The starting design is a 67-residue minibinder built from two helices joined by a short turn. Both helices lie against helices of the target, the mobilisation protein MobC from *Chitinophaga eiseniae*, whose sequence here may be one domain of the whole protein. Everything said here about structure and binding is computed, not observed in an experiment.

Target sequence: MDIKERKWISIRVKPAEYRQIFQLFQATTCRKLSEYVRAVLLRIPVTVKHRNQSADDLLAELITMKNELSAIGNNFNQAVKKLHTLREQPEYLVWILSQERQQRDLLQKIAEINQRMNQIYQQWSQK

Starting binder sequence: SEARLAALQAEFDRKKEEAEDILRAMSTASLGEKAAYVIKSRDALFELRDINLEIIDEMAELMRESQ

In silico complex, binder last:
Amino acid sequence: MDIKERKWISIRVKPAEYRQIFQLFQATTCRKLSEYVRAVLLRIPVTVKHRNQSADDLLAELITMKNELSAIGNNFNQAVKKLHTLREQPEYLVWILSQERQQRDLLQKIAEINQRMNQIYQQWSQK
Amino acid sequence: SEARLAALQAEFDRKKEEAEDILRAMSTASLGEKAAYVIKSRDALFELRDINLEIIDEMAELMRESQ
């Protein structure tokens, strides 16, 4: 099933222009020339290799980990509000018993994130 | 600093052991006691999450300083 139709943009360039475009592309972290050209035309920021390319990738992974940790706090606060709401209802007992499993899963997730953060930092520091 | 990062990681490891102890105690507690452990465990987990956030910030700072 052909759900998505991609279009091509073709442009003729002089040999000197091609070499210049390719050199600009190679100075970035883009994996393909088409990715570089698309980013420039759409005014999407392009990372330049004058910085350690591995460090930029590792910093991006750390930011992802930070976002995951922040989301934990939001869910947990909602659970505490539910405890106060359920105090006088039959659902209180079910909620208490479910918390043991949920908190074990959360501890595991926090520990896994800590492990990954240390792996990222070790990769950076060993270069 | 690397010393701060090491101290934060040591604090994380210690609090992780504390959280594991709380969850173990909760697993054998009576239903009435479990409610108190739910609160105690939640506080420990929030603290671990906050230490992780501090570690990330310190790691990122050290990585950026070397660029």

In the starting model, helix 1 of the binder runs from E2, beside the target's Y121, to M26, beside the target's E100. Helix 2 runs back the other way, from L31 near the target's L93 to S66 near the target's W124. Between these ends, binder residues F12, L45 and M59 press on a largely nonpolar surface that includes the target's F76, L106, I110 and M117. Charge pairs frame it: binder K34 with the target's E100, and binder D57 with the target's K66.

What happens if the positive charge late in helix 1 is kept but its carrier is swapped, R24→K? In the starting design, R24 only grazes the target's R104.

This mutant is predicted to leave the complex about as stable as before, so the starting design remains the best design so far. K24 grazes R104 just as lightly, while binder L31 gains contact with the target's I96. One positive side chain has replaced another beside a positive target residue, so little has probably changed.

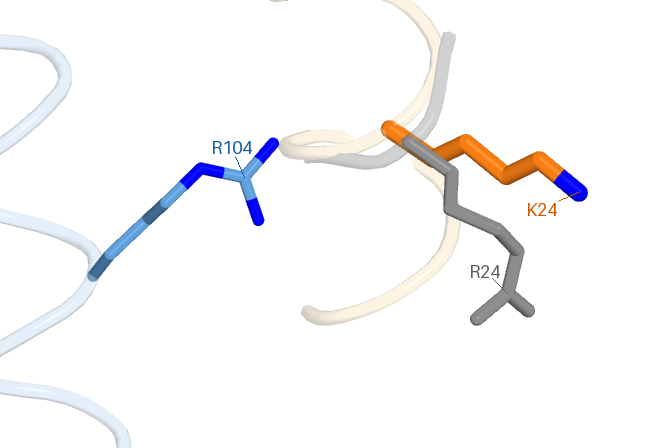
Close-up of R24→K near the target's R104, with the old side chain gray, the new one orange and the target blue. Here and below, any dashes link polar atoms that lie close in one sampled model; the description keeps to bonds found in a majority of the models.

Early in helix 2, Y37 lightly touches the target's Q103. Does the change Y37→R matter?

Hardly: the predicted stability of the complex stays about the same, and the change is not kept. R37 has no lasting contact with the target. The likely reason is that Y37 had little contact to lose.

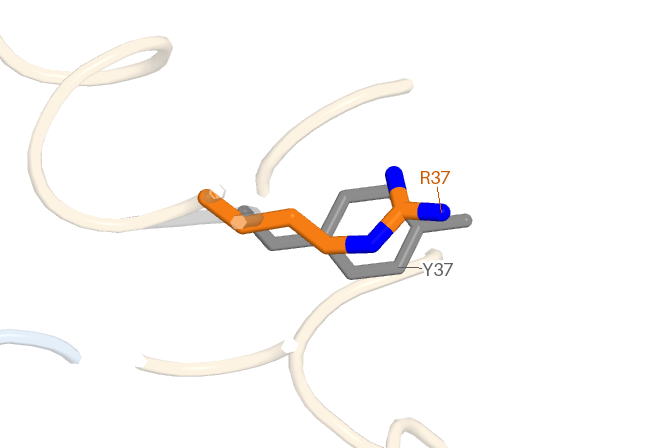
Close-up of Y37→R, where no target residue is close enough to be drawn.

Can a larger, aromatic side chain do more in the middle of helix 2? The change is L48→F, and L48 has only slight contact with the target's L107 and I110.

The mutant is predicted to be neither clearly better nor clearly worse, and L48 stays. F48 does sit firmly against the target's L107, I110 and A111, and binder E20 reaches L107. But binder Q9 loses its hydrogen bond to N118, F12 loses I110 and K16 loses A111, so gains and losses may offset each other.

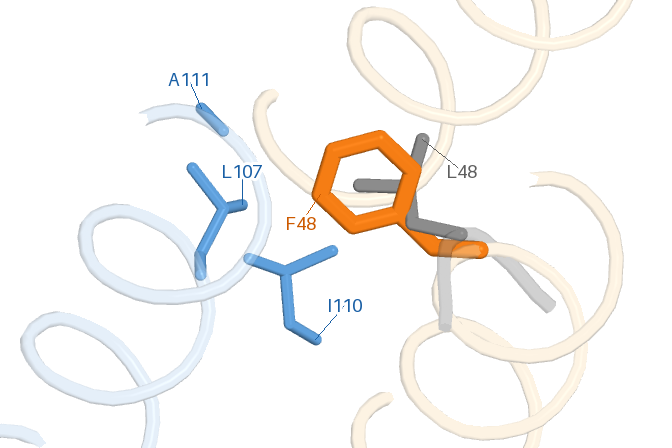
Close-up of L48→F with the target's L107, I110 and A111.

A35, near the start of helix 2, just brushes the target's Y92 and I96. Would filling out this position with A35→L help?

No change of note is predicted in the stability of the complex, so A35 is retained. L35 makes fuller contact with the target's L83 and I96, as a larger nonpolar side chain can. The contacts do not show why this brings no benefit.

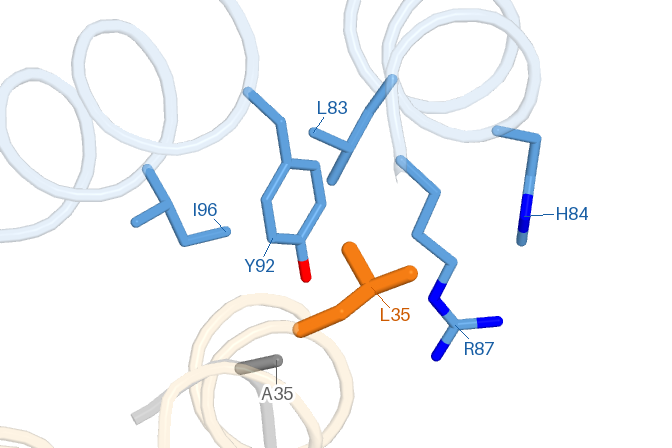
Close-up of A35→L with the target's L83, H84, R87, Y92 and I96.

What do three changes do together: Q9→E and F12→I in helix 1, and R49→K in helix 2? Q9 hydrogen-bonds to the target's N114 and N118, F12 lies on I110 and N114, and R49 rests on L69.

Together they are predicted to leave stability much as it was, and none is carried forward. E9 keeps both hydrogen bonds, and K49 touches the target's G73 as well as L69, but I12 only skims N114. Elsewhere, binder L31 gains I96, while K16 loses A111, L45 loses I110 and N52 loses its hydrogen bond to the backbone of I110. The similar polar character at positions 9 and 49 may explain part of the small effect.

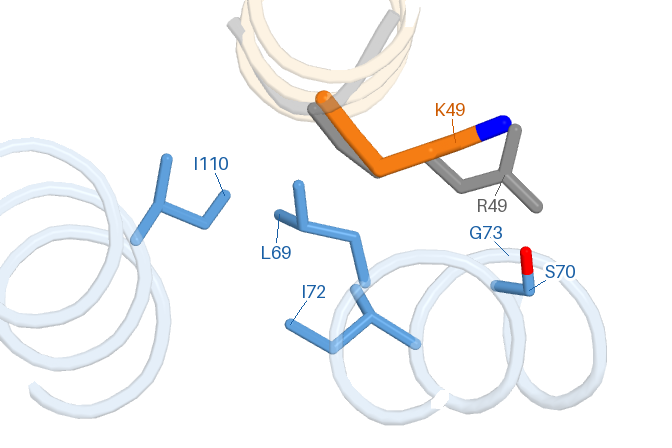
Close-up of R49→K with the target's L69, S70, I72, G73 and I110.

Suppose Q9 becomes positive, Q9→R, while L31 at the start of helix 2 changes shape, L31→I. Q9 still bonds to the target's N114 and N118, and L31 sits on L93. What follows?

Again the complex is predicted to be about equally stable, and the best design so far is unchanged. R9 keeps the hydrogen bond to N118 but not the one to N114. I31 stays on L93 and adds L97, as might be expected when one nonpolar side chain replaces another. Binder I56 gains L62 and M59 exchanges N118 for I120, while E2 and M63 lose contact with Y121.

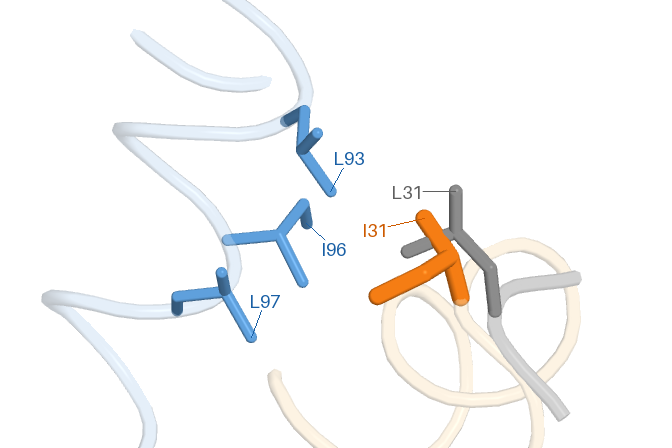
Close-up of L31→I with the target's L93, I96 and L97.

L45, central in helix 2, touches the target's F76, Q103, L106, L107 and I110. Is a more flexible nonpolar side chain, L45→M, any better?

It is predicted to make no real difference, so L45 stays. M45 keeps L106, L107 and I110 but gives up F76 and Q103. Binder S41 gains further contact with Q103, while V38 loses its backbone hydrogen bond there. M is still nonpolar, which probably limits the cost.

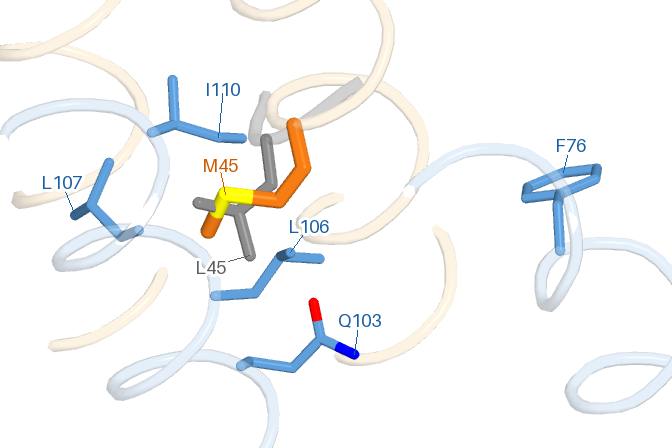
Close-up of L45→M with the target's F76, Q103, L106, L107 and I110.

Now L5→F and L23→Y fall in helix 1, and M63→V near the end of helix 2. L5 meets the target's Y121; L23 meets Q103, R104 and L107, with a backbone hydrogen bond to R104; M63 covers L58, L59, L62, Y121 and W124. Do these changes add up to anything?

Not in the prediction: stability is about level, and all three are set aside. F5 stays on Y121, Y23 touches E100 and R104, and the smaller V63 holds A55, L59 and W124. Binder E2 loses both its hydrogen bond to Y121 and its contact there, I56 gains L62, and M59 trades N118 for I120. With so many shifts at once, the contacts do not single out a cause.

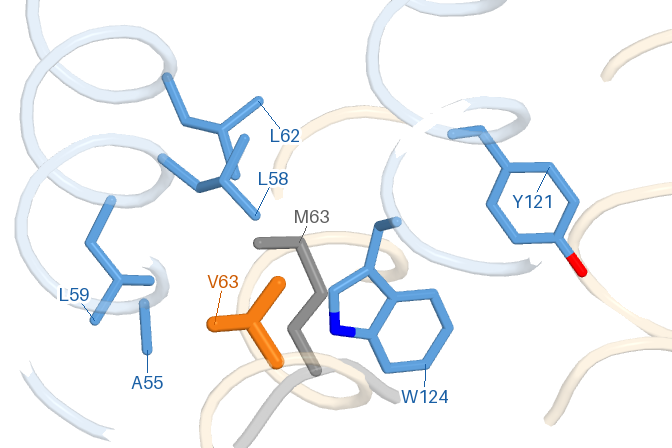
Close-up of M63→V with the target's A55, L58, L59, L62, Y121 and W124.

M59, late in helix 2, lies among the target's L62, M117, N118 and Y121. Can a polar ring serve there, as in M59→H?

About as well, by prediction, though not better, so M59 remains. H59 keeps M117 and Y121 and hydrogen-bonds to N118, but it loses L62, which binder I56 now touches. A polar contact seems to have been exchanged for a nonpolar one.

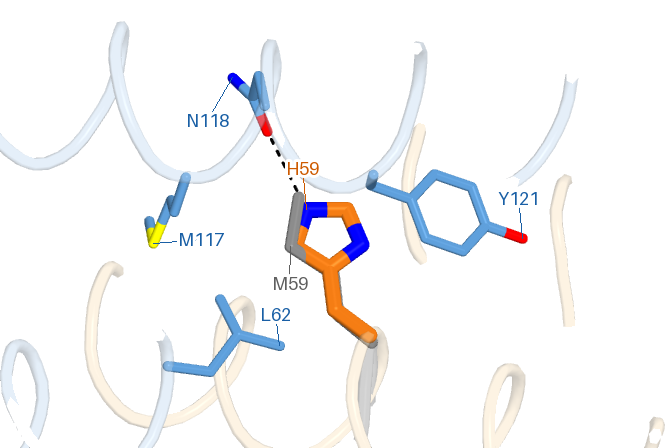
Close-up of M59→H with the target's L62, M117, N118 and Y121.

What if both sides of the turn change, S27→H and L31→R? S27 has slight contact with the target's E100 and R104, and L31 sits on L93.

The mutant is predicted to match the best design so far, without improving on it. H27 hydrogen-bonds to E100, whereas R31 keeps no lasting contact and binder L23 loses its backbone hydrogen bond to R104. Why the loss at position 31 costs so little is not clear from the contacts.

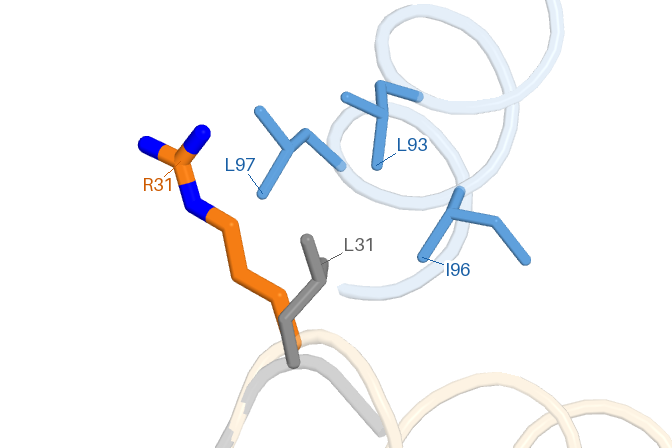
Close-up of L31→R with the target's L93, I96 and L97.

Next come M26→F, at the end of helix 1, and I56→T, in the second half of helix 2. M26 touches the target's E100; I56 touches M65, K66 and M117. What does the pair do?

The pair is predicted to stabilize the complex, and this mutant becomes the best design so far, with F26 and T56 carried forward. F26 still rests on E100. T56 keeps K66 and M117, loses M65 and gains L62. The polar T may suit the edge near charged K66, but the two changes arrive together and neither can be given the credit.

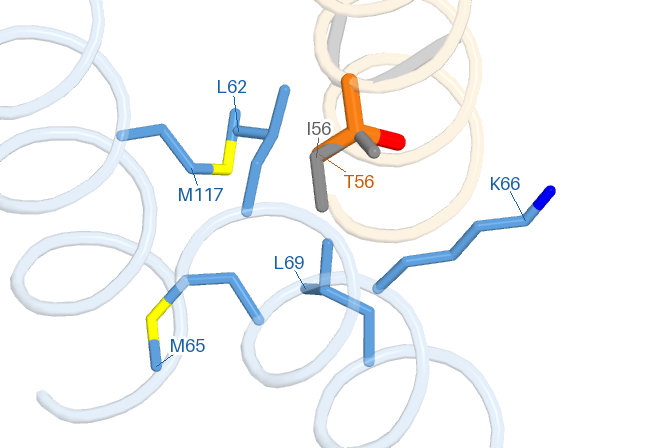
Close-up of I56→T with the target's L62, M65, K66, L69 and M117.

With F26 and T56 in place, how does S27→H fare alone? S27 still only grazes the target's E100 and R104.

Stability is predicted to hold steady, so S27 stays. H27 both touches E100 and hydrogen-bonds to it. The contacts offer no reason why this new bond fails to help.

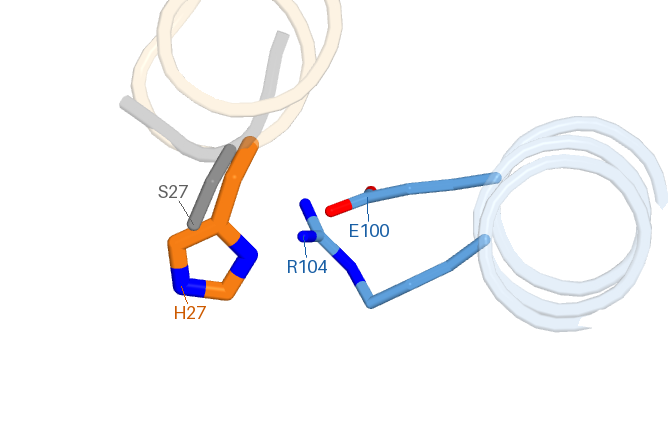
Close-up of S27→H with the target's E100 and R104.

A35→L returns, now joined by S66→D at the far end of helix 2. A35 lightly touches the target's L83, Y92 and I96, and S66 lies on W124. Is the pair an improvement?

It is predicted to destabilize the complex, and both changes are dropped. L35 sits on L83 and I96, D66 stays on W124, and binder I39 loses L83. A negative charge against an aromatic, largely nonpolar residue may be unfavorable. Since A35→L alone had little effect on the starting design, suspicion leans toward S66→D or the combination, without proof.

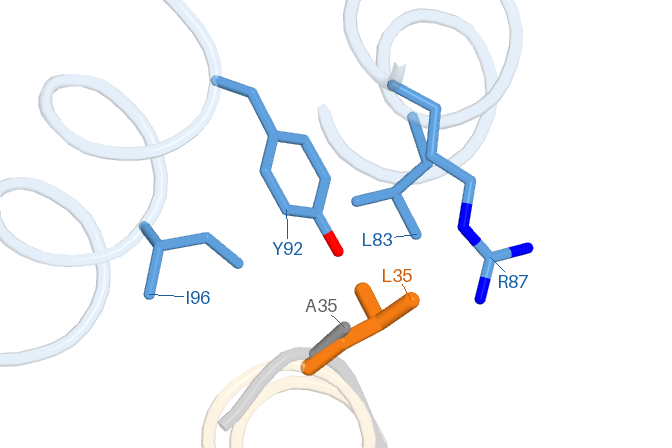
Close-up of A35→L with the target's L83, R87, Y92 and I96.

Midway along helix 1, K16 lies against the target's A111. What if its long, charged side chain is cut back, K16→A?

This single change is predicted to stabilize the complex, and A16 joins the best design so far. The binder settles into a shifted pose, with A16 against N114. Binder E2 moves its hydrogen bond from Y121 to W124, L5 reaches W124, and Q9 gains Y121 but loses its bond to N114. A small, uncharged side chain probably lets helix 1 settle differently.

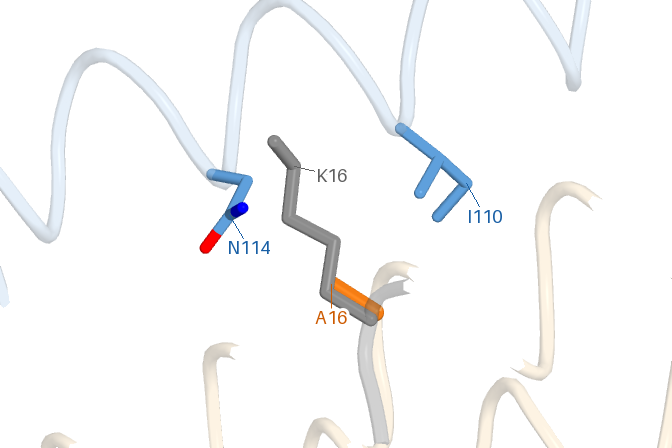
Close-up of K16→A with the target's I110 and N114, the old binder laid onto the new pose.

In this new pose, N52 in helix 2 hydrogen-bonds to the backbone of the target's L62 and touches K66 and M117, while T56 touches L62. What happens with N52→Q and T56→I, the second restoring the starting residue?

Together they are predicted to destabilize the complex, so N52 and T56 stay. The pose shifts again. Q52 bonds to the backbone of I110 instead and touches L69, I113 and M117; I56 touches L62, M65, K66 and M117. Binder Q9 regains N114 but loses N118, F12 gains I110, F26 gains I96, and the contacts of E2 and L5 with W124 disappear. Many contacts are gained, so contacts alone do not explain the decline.

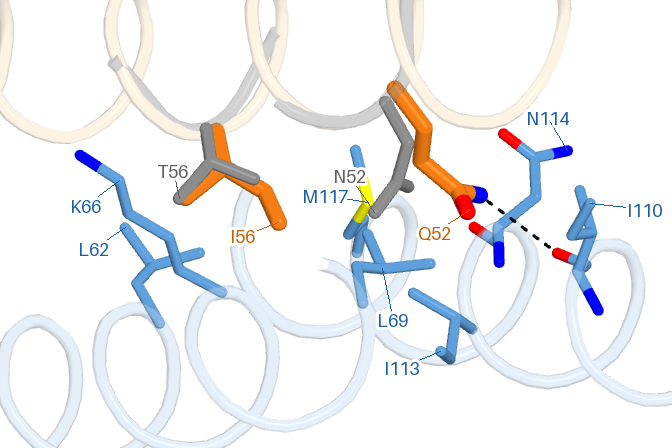
Close-up of N52→Q and T56→I with the target's L62, K66, L69, I110, I113, N114 and M117, the old binder laid onto the new pose.

Finally, consider Q9→F and L23→V in helix 1 with L45→V in helix 2. Q9 hydrogen-bonds to the target's N118 and touches Y121; L23 touches Q103, L106 and L107; L45 touches I72, G73, F76 and L106. Does this trio help?

It is predicted to stabilize the complex, and all three changes are kept. F9 gives up the hydrogen bond to lie on M117, I120 and Y121; V23 keeps its neighbors; V45 gains L69 and loses F76. Binder E2 adds contact with W124 and A6 with Y121, while L5 loses Y121, S41 loses F76 and L48 loses I110. An aromatic, nonpolar F plausibly suits the surface around position 9, but the trio is not separated.

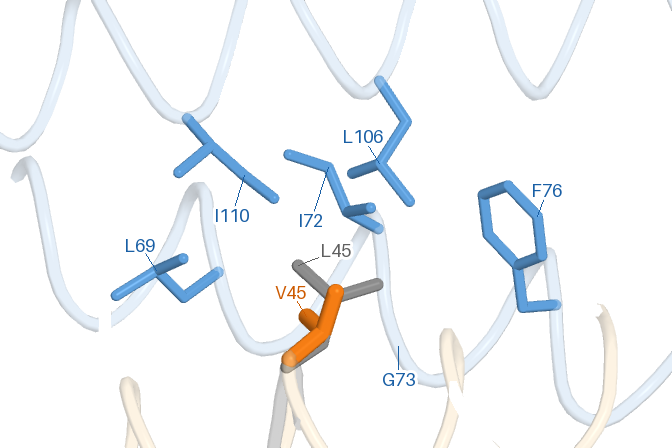
Close-up of L45→V with the target's L69, I72, G73, F76, L106 and I110.

This last mutant is the best design overall. It is predicted to be far more stable in complex than the starting design, with a confidently modelled interface, and it carries Q9→F, K16→A, L23→V, M26→F, L45→V and I56→T.

Final binder sequence: SEARLAALFAEFDRKAEEAEDIVRAFSTASLGEKAAYVIKSRDAVFELRDINLEITDEMAELMRESQ

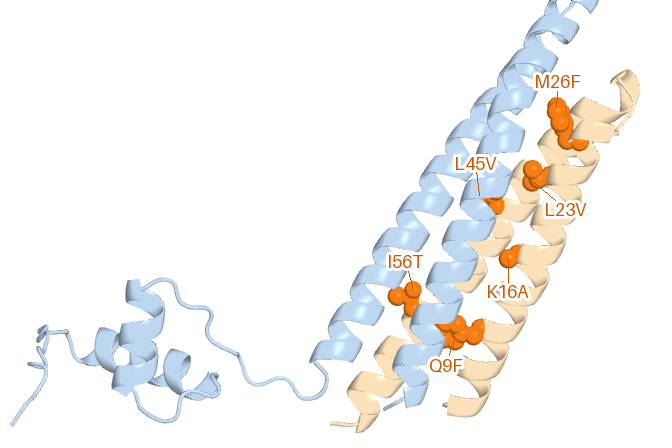
The whole final complex, target pale blue and binder pale orange, with the side chains that differ from the start as orange spheres.

So what does this target want from a binder? The predictions favor two helices over a mostly nonpolar surface. In helix 1, positions 5, 9, 12, 23 and 26 carry nonpolar side chains toward the target's W124, Y121, M117, L106 and the E100 region. F at 9 and F at 26 appear only in improved combinations, so their separate worth is unproven. Position 16 gives the clearest lesson: small A is favored over long, charged K.

In helix 2, position 45 should stay nonpolar: L and M perform alike, and V belongs to an improved set. Positions 59 and 63 cover the target's L62 and W124 with M, though H at 59 is tolerated. K34 pairs with the target's E100 and R42 hydrogen-bonds to N77; both seem worth keeping, though neither was varied. N52 and T56 are best left together, since changing both is unfavorable.

Positions 24, 27, 31, 37 and 48 look forgiving in the changes seen here, so new contacts there promise little. The predictions advise caution with a negative charge beside W124 at position 66, though that case rests on a pair. Above all, an added contact or hydrogen bond is not by itself a sign of a better design.